A proline in a loop of the target, a HutD family protein, lies where both helices of a 65-residue minibinder meet its surface. The complexes described here are computer models, and every binding outcome is a prediction drawn from them rather than a measurement.

Target sequence: MKITKVSKNALNPTIWDGGETFEYFIYPENALYVNRNFLFRISVATITKAPSIFTRFENYQRFLLMLNGDLHVYQNGTEAFYNPNTIFKFDSNDTIQSFSEGADFNFMVHKNAIAHMIQANNTQVLSNSFVFIFAKESMNLSINNHEYHLQPNDLLVINNEQQQEIQINLHAMAIIGYCNKI

Starting binder: MSAEEPPKSAEEYRRFLETAREQFQRAVDSGELDDPKERAWAKEDLEKFEAYVLEVIRTGKRTRR

A model of the two together, with the target as the first chain:
């Protein structure tokens, strides 16, 4: 089991018309977002213009959580509002315009994999081959009795190729996602 | 639980539509939409959004989830 910390301030963002995106993780390692050849991708975007049009593409599920605001979207002909604690799950081929500005956390997963994203503040027991933990606030946690400290916007990535048991003890609310590498 | 929906004026909806049109045109001009399938989807999405926004401006009614 290999655990890696990724900090936002160590990343170079992609600048686009209306915001910037920090790519925290992409798998496989040689995959590129623009090639649509990844199994999963983790990013944080900051949006400064409205509307922001989500790029439409095939074969992915997306989990989105606003980090500092409500989400107001146009999705497939309807408007919807979500509070900041609501994980918005949608299809990469949906027609989406966001009216919201601010930061959002994104987990994109190819439909060939089964994935989950939750918010949790209590003990989690997982054995997936891929697990991540994202800190919204400064926090301590343990993974199989090893202590870690995260600053806000830090990601821990757990590569668990042998699918060993992972016990995560949390003392604050964090974003946790998991899936299996295929 | 739904969040409270902020009010939006007809002028705000017009501005949203203008911004969306500009974003589409910049994506075309930059080559981001050189894939014909992705360009067709983006154009279809803009046209659907335009029809929705113009209807909201005309009627004052949103279609809400």
């Amino acid at each position: 089991m290999k655990i890696t910390k990724v900090s936002k301030n160590a990343l170079n963002p992609t600048i686009w018309d209306g915001g910037e995106t920090f790519e925290y993780f992409i798998y496989p390692e040689n995959a590129l977002y623009v090639n649509r050849n990844f199994l999963f991708r983790i990013s944080v975007a900051t949006i400064t213009k409205a509307p922001s049009i989500f790029t439409r593409f095939e074969n992915y599920q997306r989990f989105l959580l606003m980090l500092n605001g409500d989400l107001h979207v146009y999705q497939n002909g309807t408007e919807a509002f979500y509070n900041p604690n609501t994980i918005f799950k949608f299809d990469s081929n949906d027609t989406i315009q966001s009216f919201s500005e601010g930061a959002d956390f994104n987990f994109m997963v190819h439909k060939n994999a089964i994935a989950h994203m939750i918010q949790a503040n209590n003990t989690q027991v997982l054995s997936n081959s891929f697990v991540f933990i994202f800190a919204k606030e400064s926090m301590n946690l343990s993974i199989n009795n090893h202590e870690y400290h995260l600053q806000p916007n830090d990601l821990l990535v757990i590569n668990n190729e042998q699918q060993q048991e992972i016990q995560i003890n949390l003392h604050a609310m964090a974003i946790i996602g998991y899936c299996n590498k295929i | 639980m739904s969040a409270e929906e902020p009010p939006k004026s007809a002028e705000e909806y017009r501005r949203f539509l203008e911004t969306a049109r500009e974003q589409f045109q910049r994506a075309v001009d930059s080559g981001e939409l050189d894939d014909p399938k992705e360009r067709a989807w983006a154009k279809e999405d803009l046209e659907k959004f335009e029809a929705y926004v113009l209807e909201v401006i005309r009627t004052g009614k949103r279609t809400r989830r």

That proline is target P51, touched by binder F16, T19, Q23 and F49. The binder's tails lie near target E79 and F81. Every substitution is in the binder, and each design is compared with the baseline, the best design so far.

## Design 1: R26S

Q: Our budget covers only designs that improve binding. Does R26S qualify?

A: It qualifies; predicted binding goes up, and this becomes the baseline. In helix 1, arginine forms a salt bridge with target D17 but sits near the positive target K49. Serine still touches D17, and binder T19 gains contact with K49 and a hydrogen bond to the target A50 backbone. Relieving repulsion may outweigh losing the bridge.

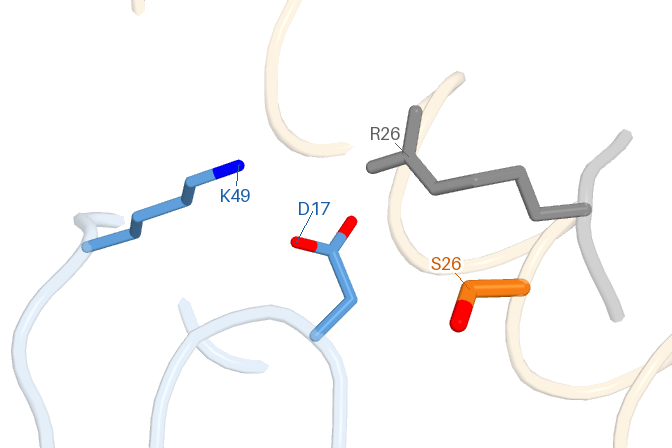
R26S beside target D17 and K49, with the old side chain gray, the new one orange and target residues blue. Here and below, any dashes link polar atoms that lie close in one sampled model; the description keeps to bonds found in a majority of the models.

## Design 2: F16Y

Q: True or false: with F16Y, the binder no longer binds as well as the baseline.

A: False; it is predicted to bind just as well, and the baseline stays. Either ring, projecting from helix 1, rests against target A50, P51 and F99, so the hydroxyl seems to add little.

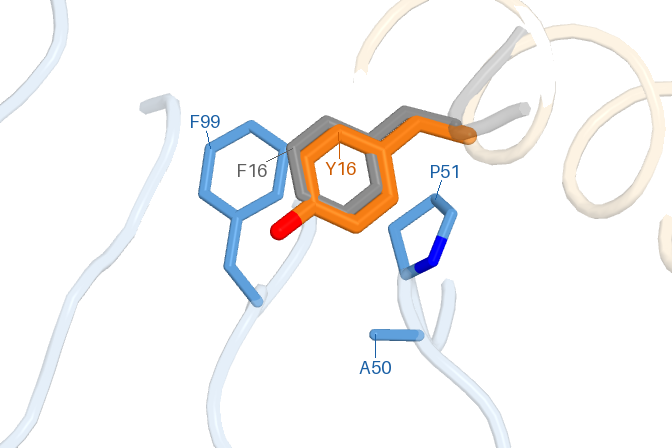
F16Y beside target A50, P51 and F99.

## Design 3: A3T/E5P/F16Y/T19N

Q: Does A3T/E5P/F16Y/T19N outperform the baseline?

A: Yes, it outperforms in predicted binding, and all four substitutions carry forward. In the N-terminal tail, binder T3 loses alanine's contacts with target F81 and N83. Binder P5 keeps F81, gives up a hydrogen bond to target H72 and removes a negative charge near target E79.

Binder Y16 keeps the ring's contacts, while N19 leaves target P51 but retains K49 and the A50 backbone bond. Binder E22 gains a salt bridge to target K49. No single substitution can claim the credit.

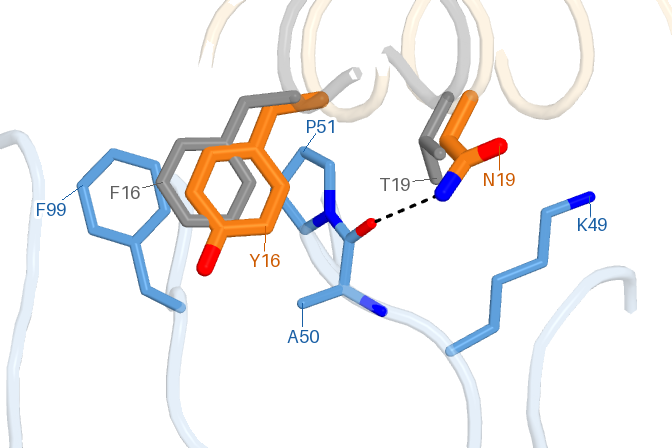
T19N and F16Y beside target K49, A50, P51 and F99.

## Design 4: Y13H

Q: Does Y13H hurt binding?

A: No, predicted binding is essentially unchanged, and tyrosine stays. The shorter histidine in helix 1 loses the hydrogen bond and contact with target E79, suggesting that they are dispensable.

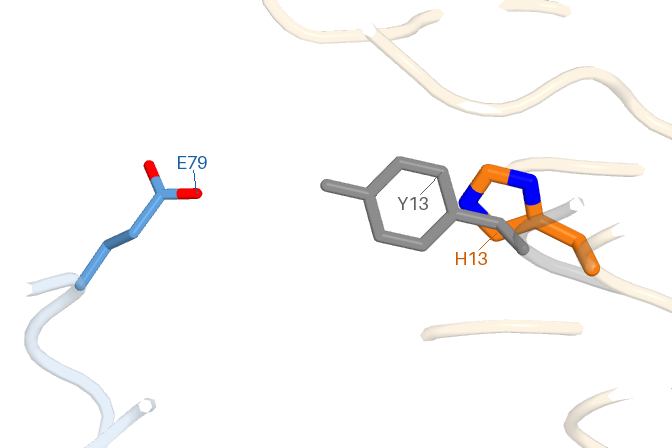
Y13H beside target E79.

## Design 5: E22D

Q: With E22D, would you call the binder stronger or weaker?

A: Neither; predicted binding is comparable, so the baseline stands. Shortening this helix 1 acid removes both a salt bridge with target K49 and a close approach to the negative target D17. The effects may cancel.

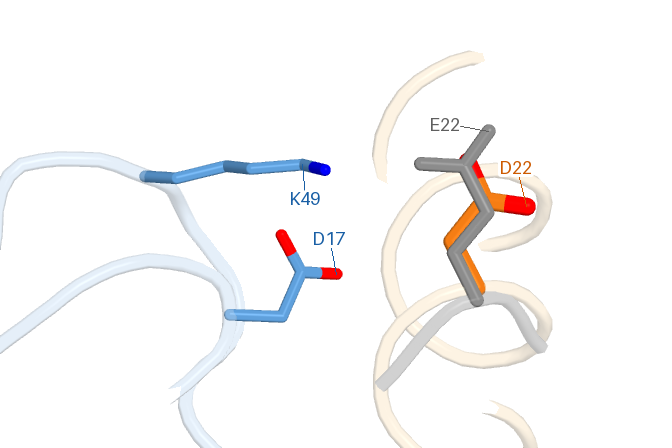
E22D beside target D17 and K49.

## Design 6: A20R

Q: If we can afford only improvements, does A20R qualify?

A: It doesn't; predicted binding falls sharply. This helix 1 alanine just grazes target P51, I53 and Q97. With arginine the binder cannot be placed reliably, perhaps because a long, charged side chain has no room.

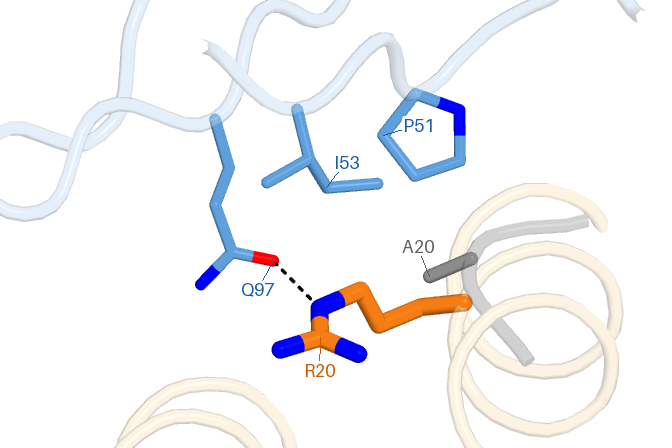
A20R beside target P51, I53 and Q97.

## Design 7: N19L

Q: True or false: N19L binds less well than the baseline.

A: True, it is predicted to bind far less well. Leucine reaches target P51 but loses K49 and the A50 backbone bond, which its hydrocarbon side chain cannot make. Binder E22 also loses its salt bridge.

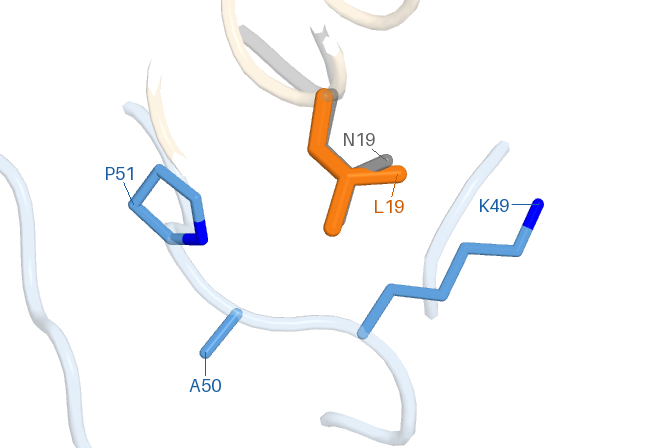
N19L beside target K49, A50 and P51.

## Design 8: K8F

Q: Does K8F outperform the baseline at binding?

A: Yes, it is predicted to, and it becomes the baseline. Lysine in the N-terminal loop touches target H72, whereas phenylalanine finds no steady partner. The benefit may be indirect: binder S2 and T3 now hydrogen-bond to the target F81 backbone, while binder E4 leaves that residue.

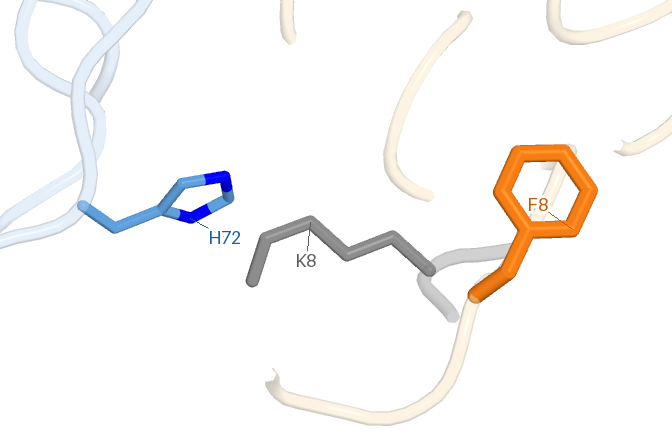
K8F beside target H72.

## Design 9: N19D

Q: Does N19D hurt binding?

A: Yes, it hurts predicted binding. Aspartate loses target K49 and the A50 backbone bond. It matches asparagine in size but lacks the amide's hydrogen-bond donor, which is probably what that backbone needs.

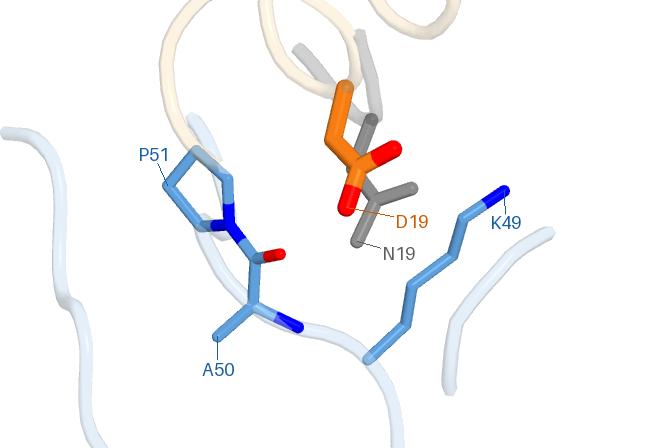
N19D beside target K49, A50 and P51.

## Design 10: A20L

Q: Would A20L make a stronger or weaker binder?

A: Much weaker, by prediction. Alanine rests on target P51, and leucine adds I53 and Q97, yet the binder's tail loses its bonds to target F81. As with arginine, extra bulk may disturb how the binder sits.

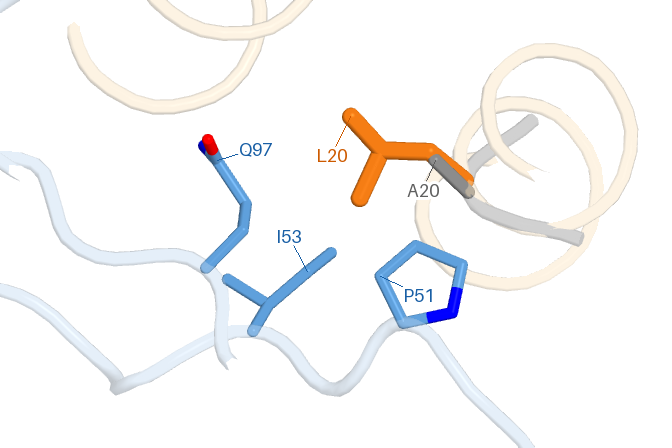
A20L beside target P51, I53 and Q97.

## Design 11: M1F

Q: Only better binding earns a place in the budget. Does M1F qualify?

A: It doesn't; predicted binding is flat. At the binder's tip, either side chain merely brushes the target around F81 and N83.

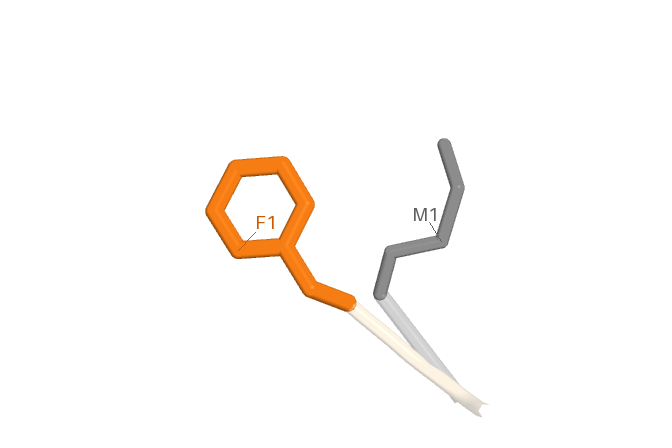
M1F, with no target residue close enough to be drawn.

## Design 12: T3I/Y16I/N19S/R62N

Q: True or false: T3I/Y16I/N19S/R62N falls short of the baseline.

A: True; predicted binding is far weaker. Binder I3 keeps the backbone bond to target F81 but loses Y82 and N83. Binder I16 loses target A50, and serine at 19 loses the bond to it. In the C-terminal tail, binder N62 scarcely reaches target E79. The blame cannot be apportioned.

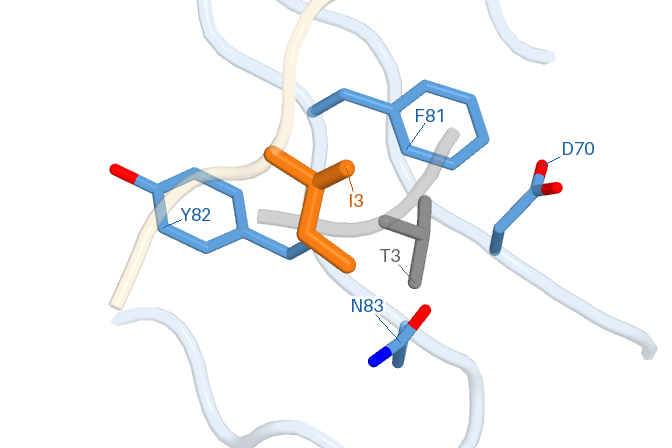
T3I beside target D70, F81, Y82 and N83.

## Design 13: N19L

Q: Does N19L outperform the baseline now that it carries K8F?

A: No, it underperforms by a wide predicted margin. Leucine again trades target K49 and the A50 bond for contact with P51. The same result in two backgrounds suggests that hydrophobic contact cannot replace this polar link.

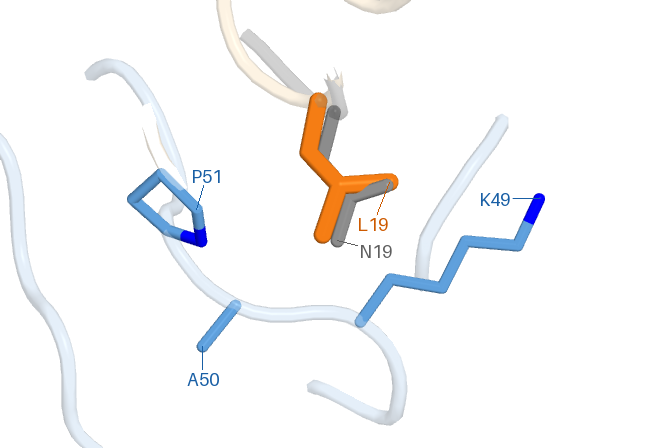
N19L beside target K49, A50 and P51.

## Design 14: T3Y/E32K/Y52F/R64K

Q: Does T3Y/E32K/Y52F/R64K hurt binding?

A: Yes, modelled binding suffers. Binder Y3 swaps the backbone bond with target F81 for a hydrogen bond to target D70. Between the helices, E32K loses a bond to target T55. In helix 2, Y52F still touches target Y74 and E79 but lacks the hydroxyl that bonds to the latter. Binder position 64 stays peripheral. Any of these losses could contribute.

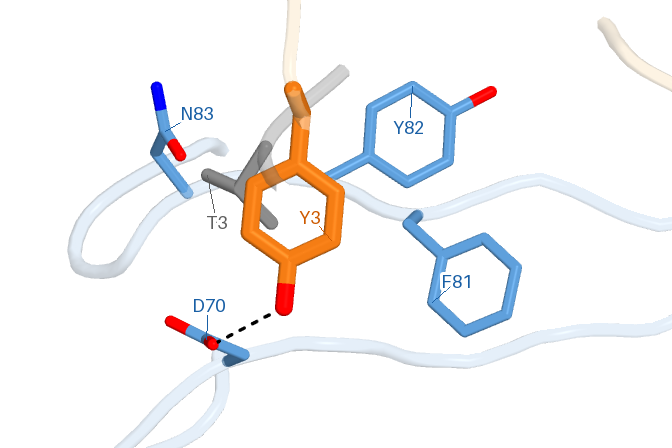
T3Y beside target D70, F81, Y82 and N83.

## Design 15: K37R/E38S/F49E/Y52V

Q: Would you call K37R/E38S/F49E/Y52V stronger or weaker?

A: Far weaker in the prediction, with no dependable binding arrangement. In the baseline's helix 2, K37 and E38 form salt bridges with target E58 and R36, respectively. Binder F49 nestles against target P51, Y74, Q97 and F99, and binder Y52 against target Y74 and E79. Placing charge in that largely nonpolar patch is a plausible cause, though it is not tested alone.

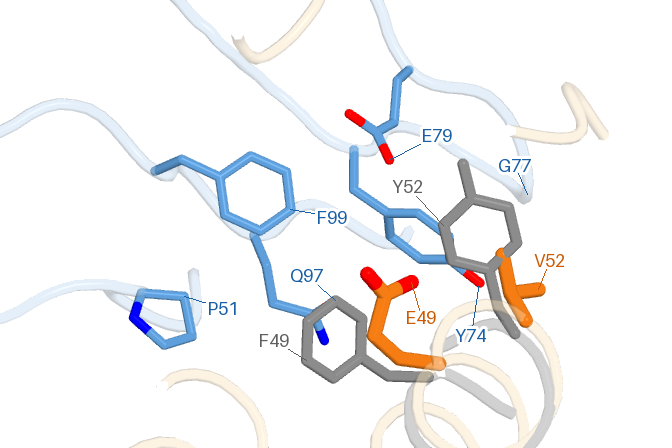
F49E and Y52V laid onto the baseline's pose, beside target P51, Y74, G77, E79, Q97 and F99.

## Design 16: E22L

Q: We pay only for improved binding. Does E22L qualify?

A: It doesn't; computed binding is flat. Like aspartate, leucine gives up both attraction to target K49 and repulsion from target D17, again suggesting an even trade.

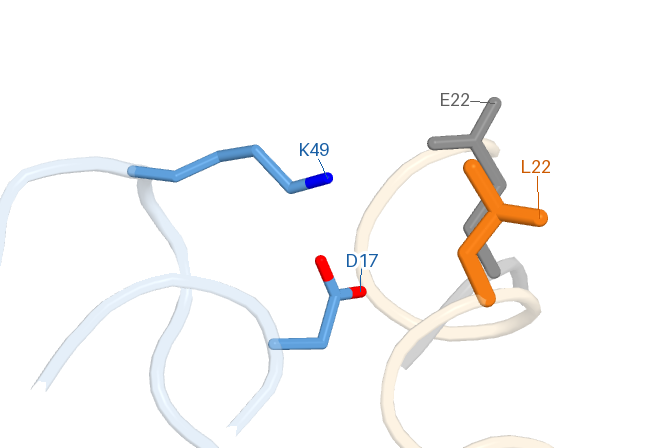
E22L beside target D17 and K49.

## Design 17: Y16E

Q: True or false: with Y16E, the binder no longer matches the baseline.

A: True; predicted binding is far poorer, and no trustworthy placement emerges. Tyrosine covers target A50, P51 and F99, a nonpolar surface that probably cannot repay the cost of stripping water from glutamate.

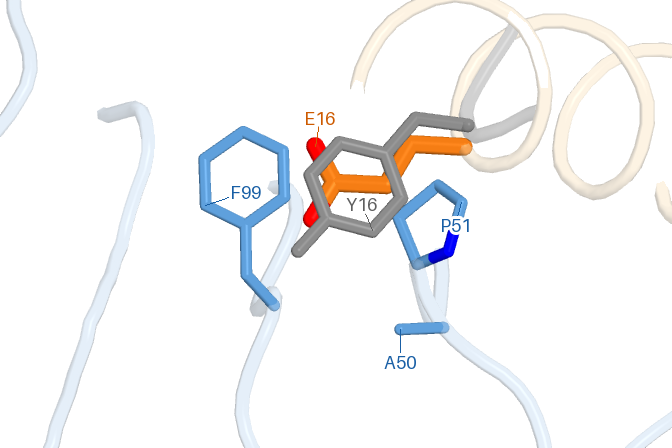
Y16E laid onto the baseline's pose, beside target A50, P51 and F99.

## What the target wants

Design 8 is the best overall. It carries A3T/E5P/K8F/F16Y/T19N/R26S and is predicted to bind far better than the start, with a confidently modelled interface.

Final binder: MSTEPPPFSAEEYRRYLENAREQFQSAVDSGELDDPKERAWAKEDLEKFEAYVLEVIRTGKRTRR

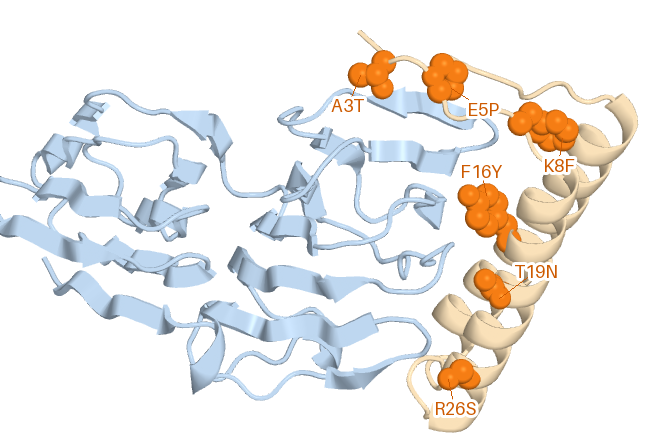
The final complex, with the target pale blue, the binder pale orange and side chains that differ from the start as orange spheres.

Around target P51, the predictions favor a binder with an aromatic ring at 16, a hydrogen-bond donor such as asparagine at 19, and a small residue at 20. Near target D17 and K49, they prefer serine to arginine at binder position 26.

The favored design also keeps F49 and Y52 against target Y74, salt bridges from binder K37, E38 and D45, and backbone bonds from its tails to target E79 and F81, although none of these is tested in isolation. Binder positions 1, 13 and 22 tolerate the substitutions tried. The predictions argue against bulk at 20, losing the hydrogen bond at 19, and negative charge at 16 or, less certainly, 49.